Designing a minibinder against a bacterial PIN family toxin

The target is the PIN family toxin component of a bacterial toxin-antitoxin system, possibly a single domain of it. Its sequence is: MKIVIDTNIWISYLLGSLLQDIDKKLILKEIKVVVSDEMLKELSEVSGRPKFKNIFTAKRIKELFSLLDSYAIVVLPSEKVDVCRDKKDNFLLEVALEGEADYLITGDEDILVLGSFHNTKIIRPKDFEAMLK

The starting design is a helical minibinder of 90 residues: GVSLSEEEAEELARKLAGAKNDEQAFRVAAEMLFEFVLEHKKEGHTKEEWERLIEDYLKFVLSNKPIEDVENFKEEMEVLKELIFEVLGF

The two are predicted to dock like this:
């Protein structure tokens, strides 16, 4: 099962305990996470800002980037998508398309309203967690 | 305005009850607030409406969970507010 996780959901992961078992699923290769270099750069920039260090745990930041470095599939989107108003939303769909993701995990209603995009189902983080239990 | 539903407030209270210390309470509160913001960010609420929500949210958390270091918890919520405002484009 291949998935794309919205960058903001990764930020939520760093704030709390969302997707608590994702590391185990990736290590056991039950799930494959698709990312792009642009997504990794954005996540690194936000999580690495000194003003936010007090609300992100240094341990979780290090564990996340180690996990993504070891197990994520990096793609370079080749097709433009223009179904959403926001370019960042379209970029997530482009990554999902290029990686042939089964699911796109997001909290963004503008993306969720699509329901699916090609063979990719668009679902909330809590619904995805329920699937993994 | 923008506010948590009764169901969302009940879920927050349940998750806070499971927190064993201030750090876990903050993670629960921060995660739920951030996800709520992501869900509602494109609804056109003003900065003042979001500030009021965050203030009411903090009051709710402090009323439903004993926090040992309230000043540190409030400081962390202020930093979280800065992150939220960045996501909202303020």
């Amino acid at each position: 099962m291949k998935i794309v996780i919205d960058t903001n959901i990764w930020i939520s992961y760093l704030l709390g305990s969302l997707l608590q078992d994702i590391d185990k699923k990736l290590i056991l290769k039950e799930i494959k996470v698709v990312v792009s270099d642009e997504m990794l750069k954005e996540l690194s920039e936000v999580s690495g800002r000194p003003k936010f260090k007090n609300i992100f745990t240094a341990k979780r930041i290090k564990e996340l980037f180690s996990l993504l470095d070891s197990y994520a599939i990096v793609v370079l989107p080749s097709e433009k998508v223009d179904v959403c108003r926001d370019k960042k939303d379209n970029f997530l769909l482009e990554v999902a398309l290029e990686g042939e993701a089964d699911y796109l995990i997001t909290g963004d209603e503008d993306i969720l309203v699509l329901g699916s995009f090609h063979n990719t189902k668009i679902i909330r983080p809590k619904d995805f967690e329920a699937m993994l239990k | 305005g923008v506010s948590l539903s009764e169901e969302e407030a009940e879920e927050l209270a349940r998750k806070l009850a499971g927190a064993k210390n201030d750090e876990q309470a903050f993670r629960v509160a921060a995660e739920m607030l951030f996800e709520f913001v992501l869900e509602h960010k494109k609804e056109g609420h003003t900065k003042e409406e979001w500030e009021r929500l965050i203030e009411d949210y903090l009051k709710f958390v402090l009323s439903n969970k004993p926090i040992e270091d309230v000043e540190n918890f409030k400081e962390e919520m202020e930093v979280l507010k800065e992150l939220i405002f960045e996501v909202l484009g303020f």

The binder meets the target mainly through helices 2 and 4. On helix 2, F34 rests against target N8, I11, S12 and L15, with E31, E35 and L38 making contacts nearby. On helix 4, V79, L80 and L83 cover a greasy patch formed by target L15, F52, I55 and F56. Binder K42, in a loop, pairs with a cluster of target aspartates, and binder E86 with target R49 and K51.

Nothing here is measured in a lab: every structure and outcome is a computer prediction. All substitutions are in the binder, and each variant is built on, and compared with, the running best.

With R27I/F34I/E82Y, predicted affinity decreases sharply, and no reliable pose emerges. R27 and E82 only graze the target in the starting design, whereas F34 is well packed. Replacing its flat ring with a smaller, branched side chain is the likeliest cause, though the three substitutions cannot be separated.

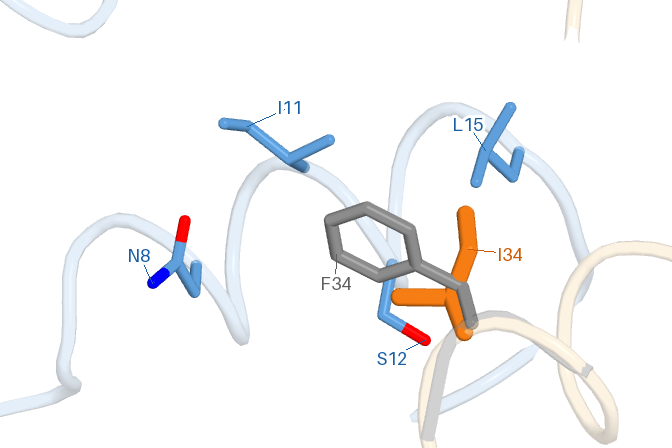
F34I laid onto the earlier pose by target N8, I11, S12 and L15, with the old side chain gray, the new one orange and target residues blue. In every panel, a dashed line is a polar contact in that particular model; the description keeps to bonds found in a majority of the models.

L80Q/E86L scores far below the starting design and cannot be placed with confidence. It puts a polar amide where L80 touches target L15 and I55, and a hydrocarbon where E86 pairs with target R49 and K51. Either mismatch could be responsible.

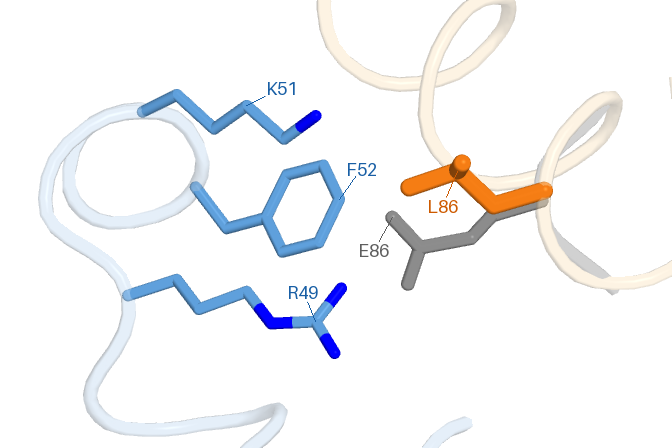
E86L laid onto the earlier pose near target R49, K51 and F52.

For L80F alone, predicted affinity decreases. The ring still touches target L15 and I55, but binder E31 loses its hydrogen bonds to the target backbone and binder L83 leaves target I55. The extra bulk may push neighboring side chains out of place.

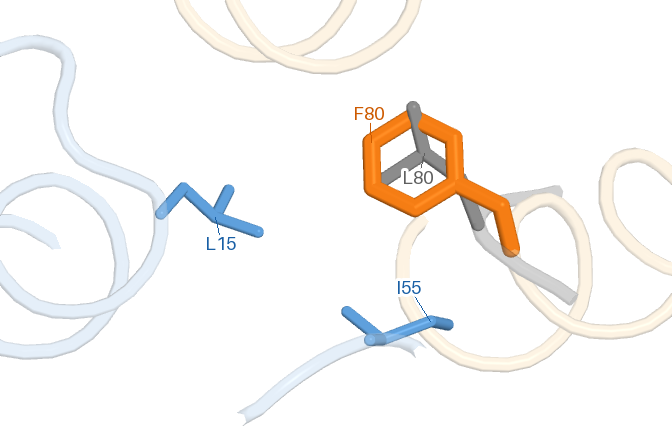
L80F beside target L15 and I55.

E76Q/V79T scores above the starting design and becomes the running best. On helix 4, E76 only brushes target N54 and I55, while Q76 hydrogen bonds to the backbone of N54. T79 keeps valine's packing against target F52 and I55 and adds its own hydrogen bond to N54. Threonine is shaped like valine but carries a hydroxyl, which suits the border between greasy and polar surface. Either substitution, or both, may supply the gain.

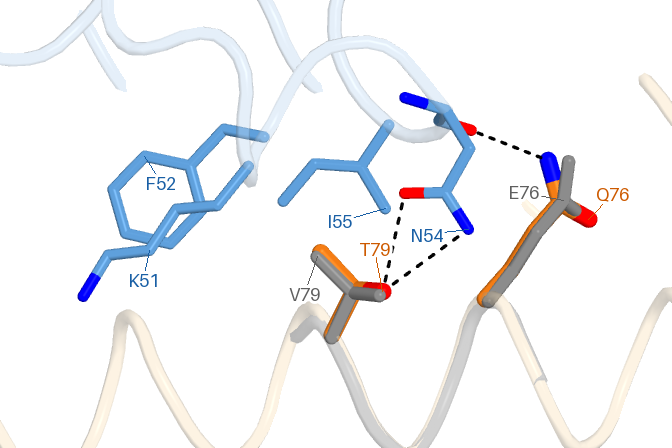
V79T and E76Q with target K51, F52, N54 and I55.

F34S brings a large decrease in predicted affinity. Serine hydrogen bonds to target S12 but gives up the ring's packing on target N8, I11, S12 and L15. Binder R27 gains hydrogen bonds to the target backbone, yet these polar contacts apparently cannot replace the buried surface.

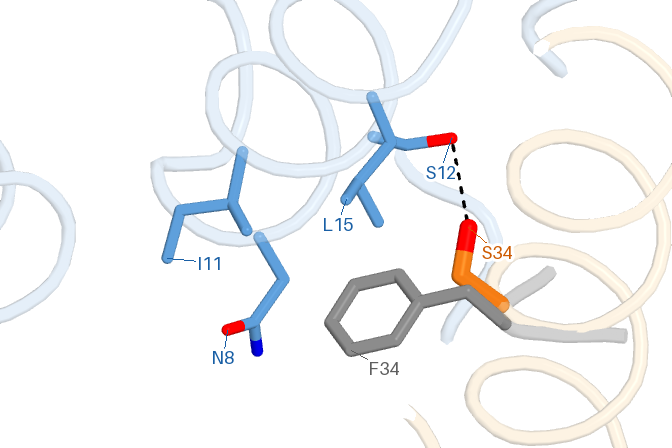
F34S among target N8, I11, S12 and L15.

L80Y/E86L falls far below the running best, with no dependable pose. A large ring replaces the leucine on target L15, and the salt bridges to target R49 and K51 again lose their acid. E86L has now appeared in two severe losses, but always alongside a change at position 80, so its own cost is uncertain.

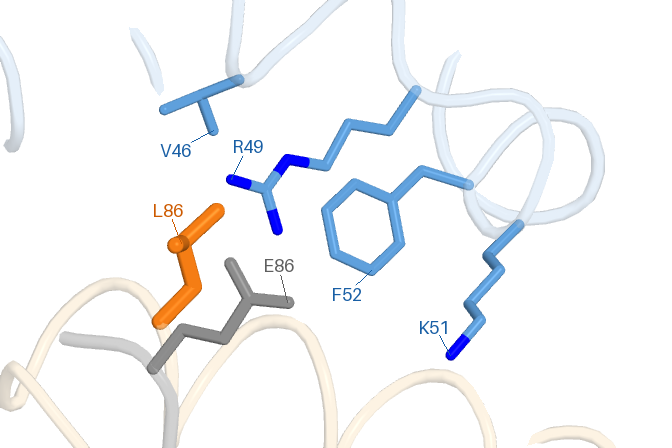
E86L near target V46, R49, K51 and F52.

With E31Q, predicted affinity increases, and the substitution is carried forward. E31 lies against target G16, S17 and L18, hydrogen bonding to the backbone of the last two, while Q31 keeps only the packing on G16. Elsewhere, binder L83 regains a contact with target F56. The thinner contacts at position 31 do not explain the gain; perhaps a neutral amide is less costly to shield from water than a carboxylate.

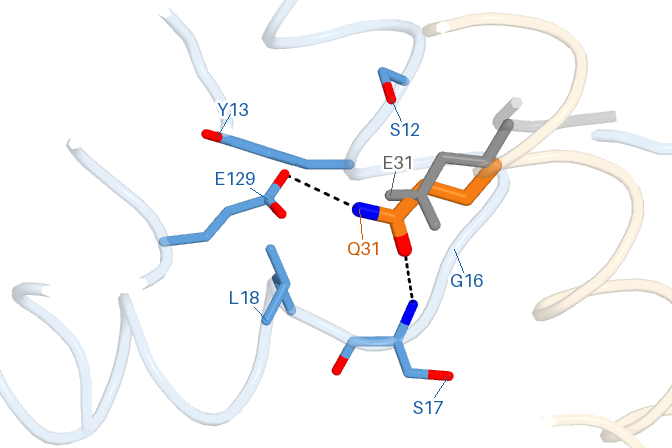
E31Q with target S12, Y13, G16, S17, L18 and E129.

E75R leaves predicted affinity essentially unchanged and is not kept. Glutamate and arginine both just skim target N54, so charge seems to matter little at this edge of helix 4.

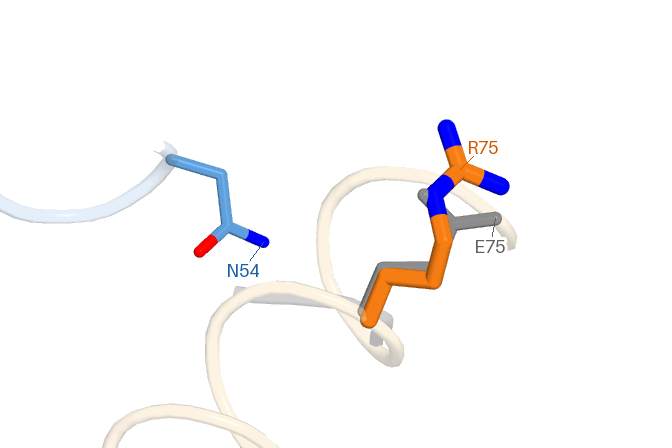
E75R next to target N54.

F26A/V87S scores far below the running best, and its pose is uncertain. Alanine removes the helix 2 ring that packs on target I55, while V87 has only a glancing contact with target N8. The lost ring is the more obvious suspect, though shrinking both side chains might also loosen the binder's own core.

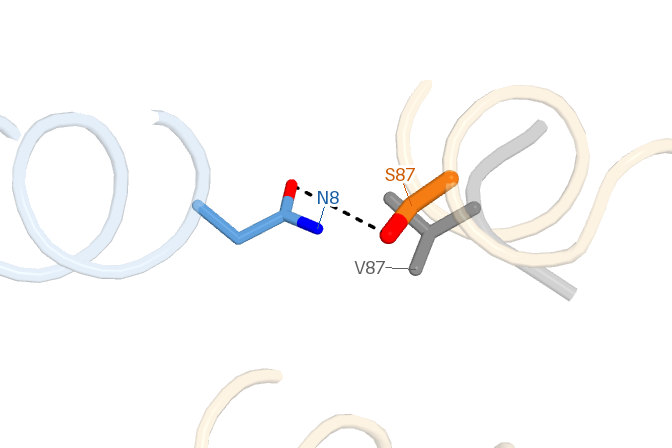
V87S near target N8.

Predicted affinity also decreases steeply for F26L/F34V/L38E, which finds no trustworthy pose. The rings on target I55 and L15 both shrink, and a charge replaces the leucine on target N8. Much of helix 2's hydrophobic face changes at once, so no single substitution can be blamed.

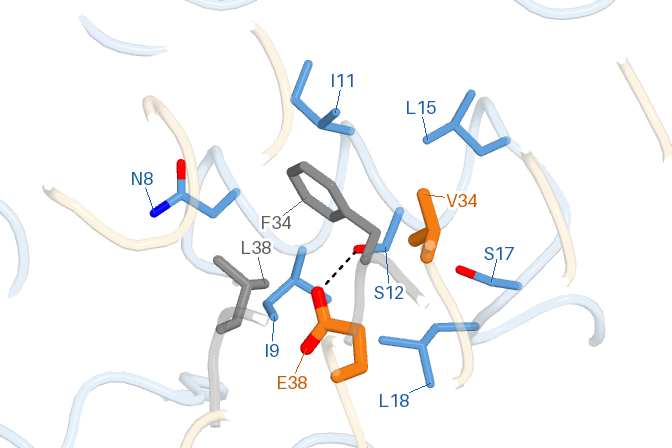
F34V and L38E with target N8, I9, I11, S12, L15, S17 and L18.

L83M scores below the running best. Leucine packs on target F52 and F56, and the longer methionine also reaches I11, L15 and I55, while binder R27 loses its packing on target R60. Methionine's flexibility may carry a cost, but the contacts give no clear explanation. Touching more residues does not guarantee a better fit.

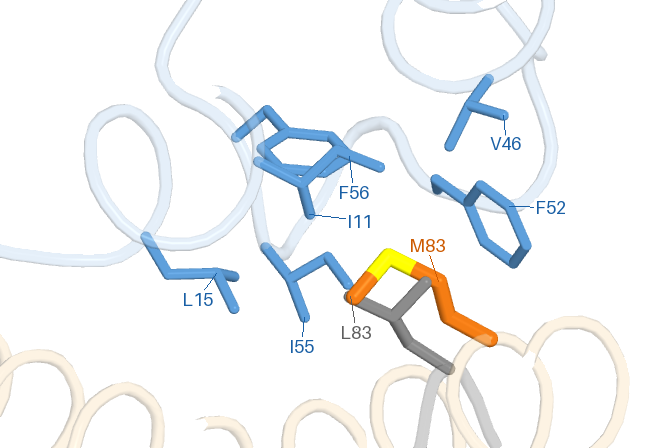
L83M among target I11, L15, V46, F52, I55 and F56.

Under F34L, predicted affinity decreases. Leucine holds on to target I11, S12 and L15 but no longer reaches N8, and binder L80 slips off target L15. The loss is milder than with serine, suggesting that hydrophobic bulk helps and a full ring fills the site better.

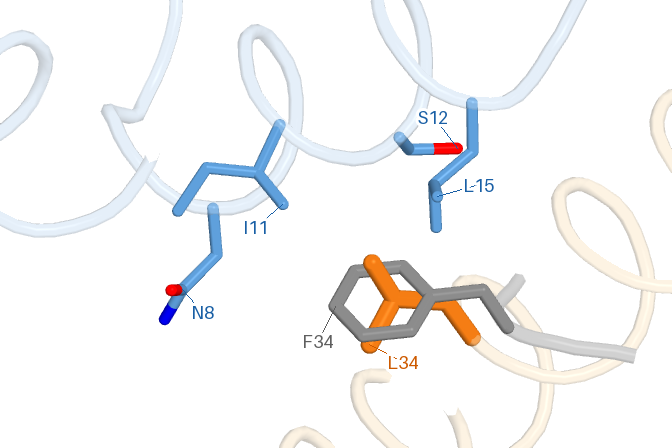
F34L against target N8, I11, S12 and L15.

F34Y scores level with the running best, so phenylalanine stays. Tyrosine preserves all the packing and adds a hydrogen bond to target N8. Together with the serine and leucine variants, this points to the aromatic ring as the feature that counts.

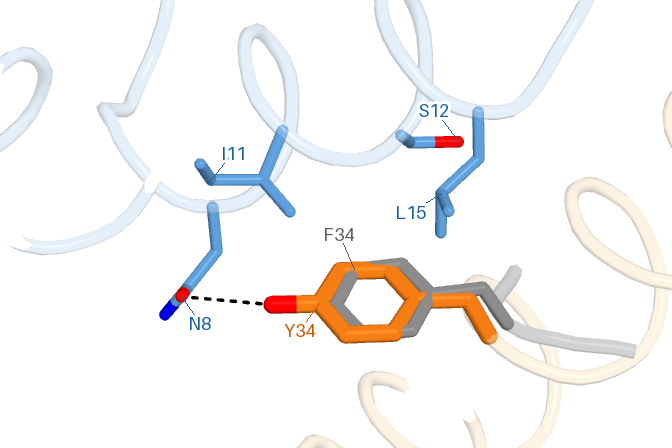
F34Y against target N8, I11, S12 and L15.

A30P causes a large decrease in predicted affinity. A30 packs on target L15 from within helix 2, whereas proline hardly meets it, and binder F26 loses target I55. Proline cannot donate a backbone hydrogen bond and probably distorts the helix.

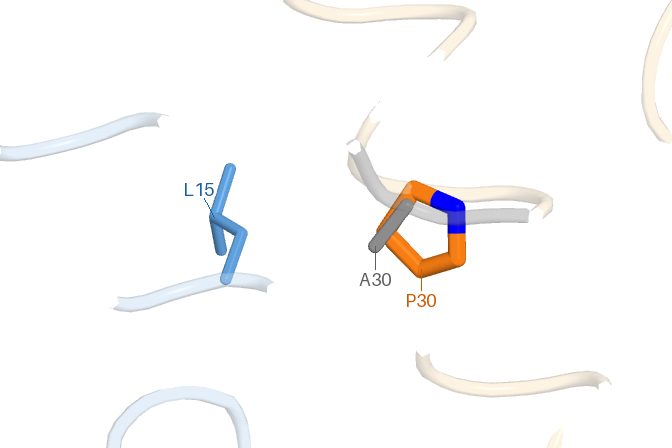
A30P beside target L15.

G1S/E75Y/V87T scores above the running best and replaces it. Y75 packs on target N54, which glutamate only skims, although binder Q76 loses its own packing there. Position 1 makes no lasting target contact, and T87, like valine, scarcely touches target N8. A ring may offer N54 a broader surface than glutamate or arginine does, but the gain belongs to the three substitutions together.

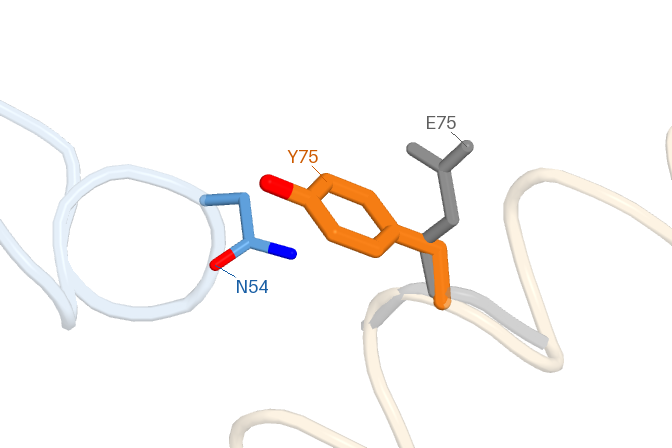
E75Y next to target N54.

With E35V, predicted affinity decreases. On helix 2, E35 packs on and hydrogen bonds to target S12, while valine only grazes S12 and L18. Removing the like charge near target E129 apparently does not make up for losing this long polar side chain.

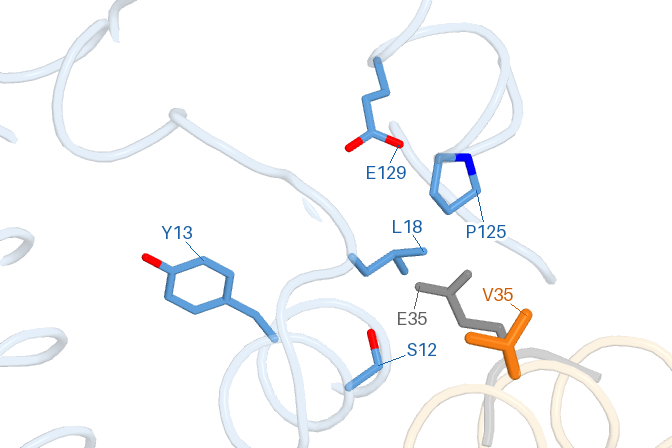
E35V with target S12, Y13, L18, P125 and E129.

F34K/T79Q lands far below the running best, without a credible pose. Lysine brings a charge to the ring's largely hydrophobic site, and glutamine is longer than the threonine fitted among target F52, N54 and I55. The earlier variants at position 34 suggest that losing the ring accounts for at least part of the drop.

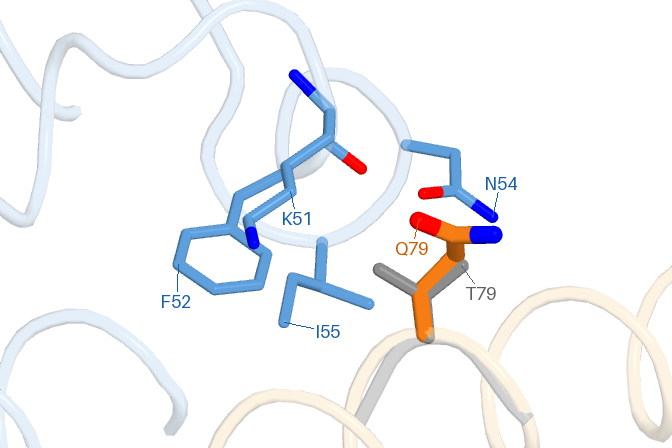
T79Q laid onto the earlier pose by target K51, F52, N54 and I55.

For K42A/L83R/E86F, predicted affinity decreases heavily, and the pose is again unresolved. The variant removes the lysine paired with target D89, D108 and D110, puts a charge against target F52, I55 and F56, and takes away the acid facing target R49 and K51. Any of these could be damaging.

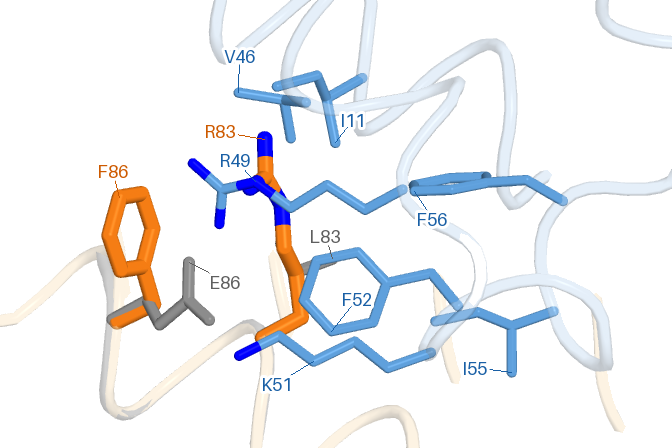
L83R and E86F laid onto the earlier pose with target I11, V46, R49, K51, F52, I55 and F56.

E35D/E51A scores below the running best. Position 51, on helix 3, has no persistent target contact before or after. D35 hydrogen bonds to target S12 and S17, but its packing shifts from S12 to L18, and binder F34 loses target N8. The shorter acid may pull helix 2 out of position, though E51A could also act through the binder's fold.

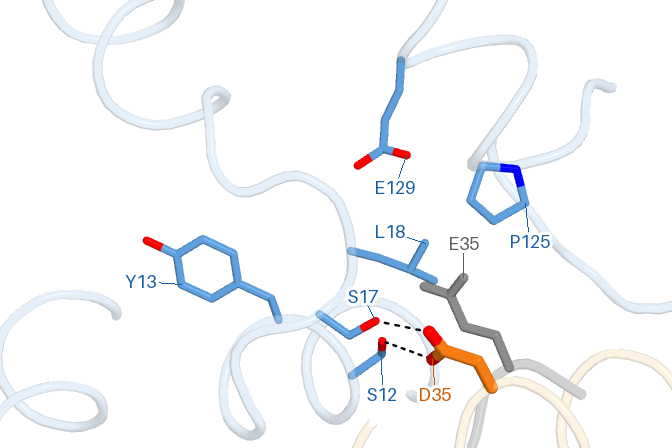
E35D with target S12, Y13, S17, L18, P125 and E129.

The best design overall carries G1S/E31Q/E75Y/E76Q/V79T/V87T. It has a confidently modelled interface and scores far above the start. Its sequence is: SVSLSEEEAEELARKLAGAKNDEQAFRVAAQMLFEFVLEHKKEGHTKEEWERLIEDYLKFVLSNKPIEDVENFKYQMETLKELIFETLGF

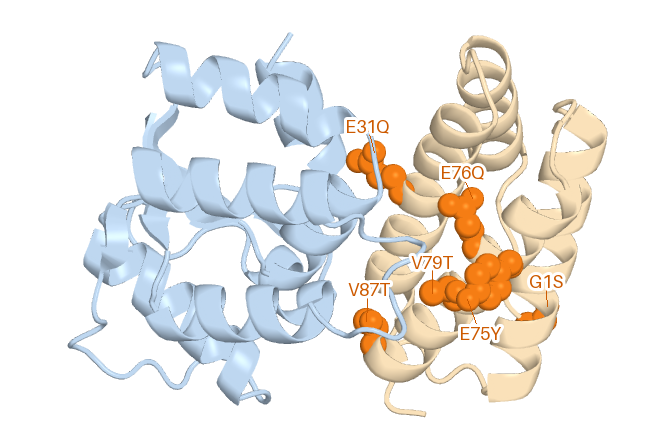
The final complex, with the target pale blue, the binder pale orange and side chains that differ from the start as orange spheres.

Against this target, the predictions favor a closely fitted hydrophobic center: phenylalanine or tyrosine at binder position 34, against target N8, I11, S12 and L15, and leucines at 80 and 83, against target L15, F52, I55 and F56, with A30 keeping helix 2 intact. Around that center they favor neutral glutamine at 31, glutamate at 35 for target S12, and Y75, Q76 and T79 gathered around target N54. Binder F26 and L38, and the salt bridges from K42 and E86, look worth keeping, although they are changed only in combinations. They disfavor smaller side chains at 34 or 35, phenylalanine at 80, methionine at 83, proline within helix 2 and, less certainly, charges on the hydrophobic face.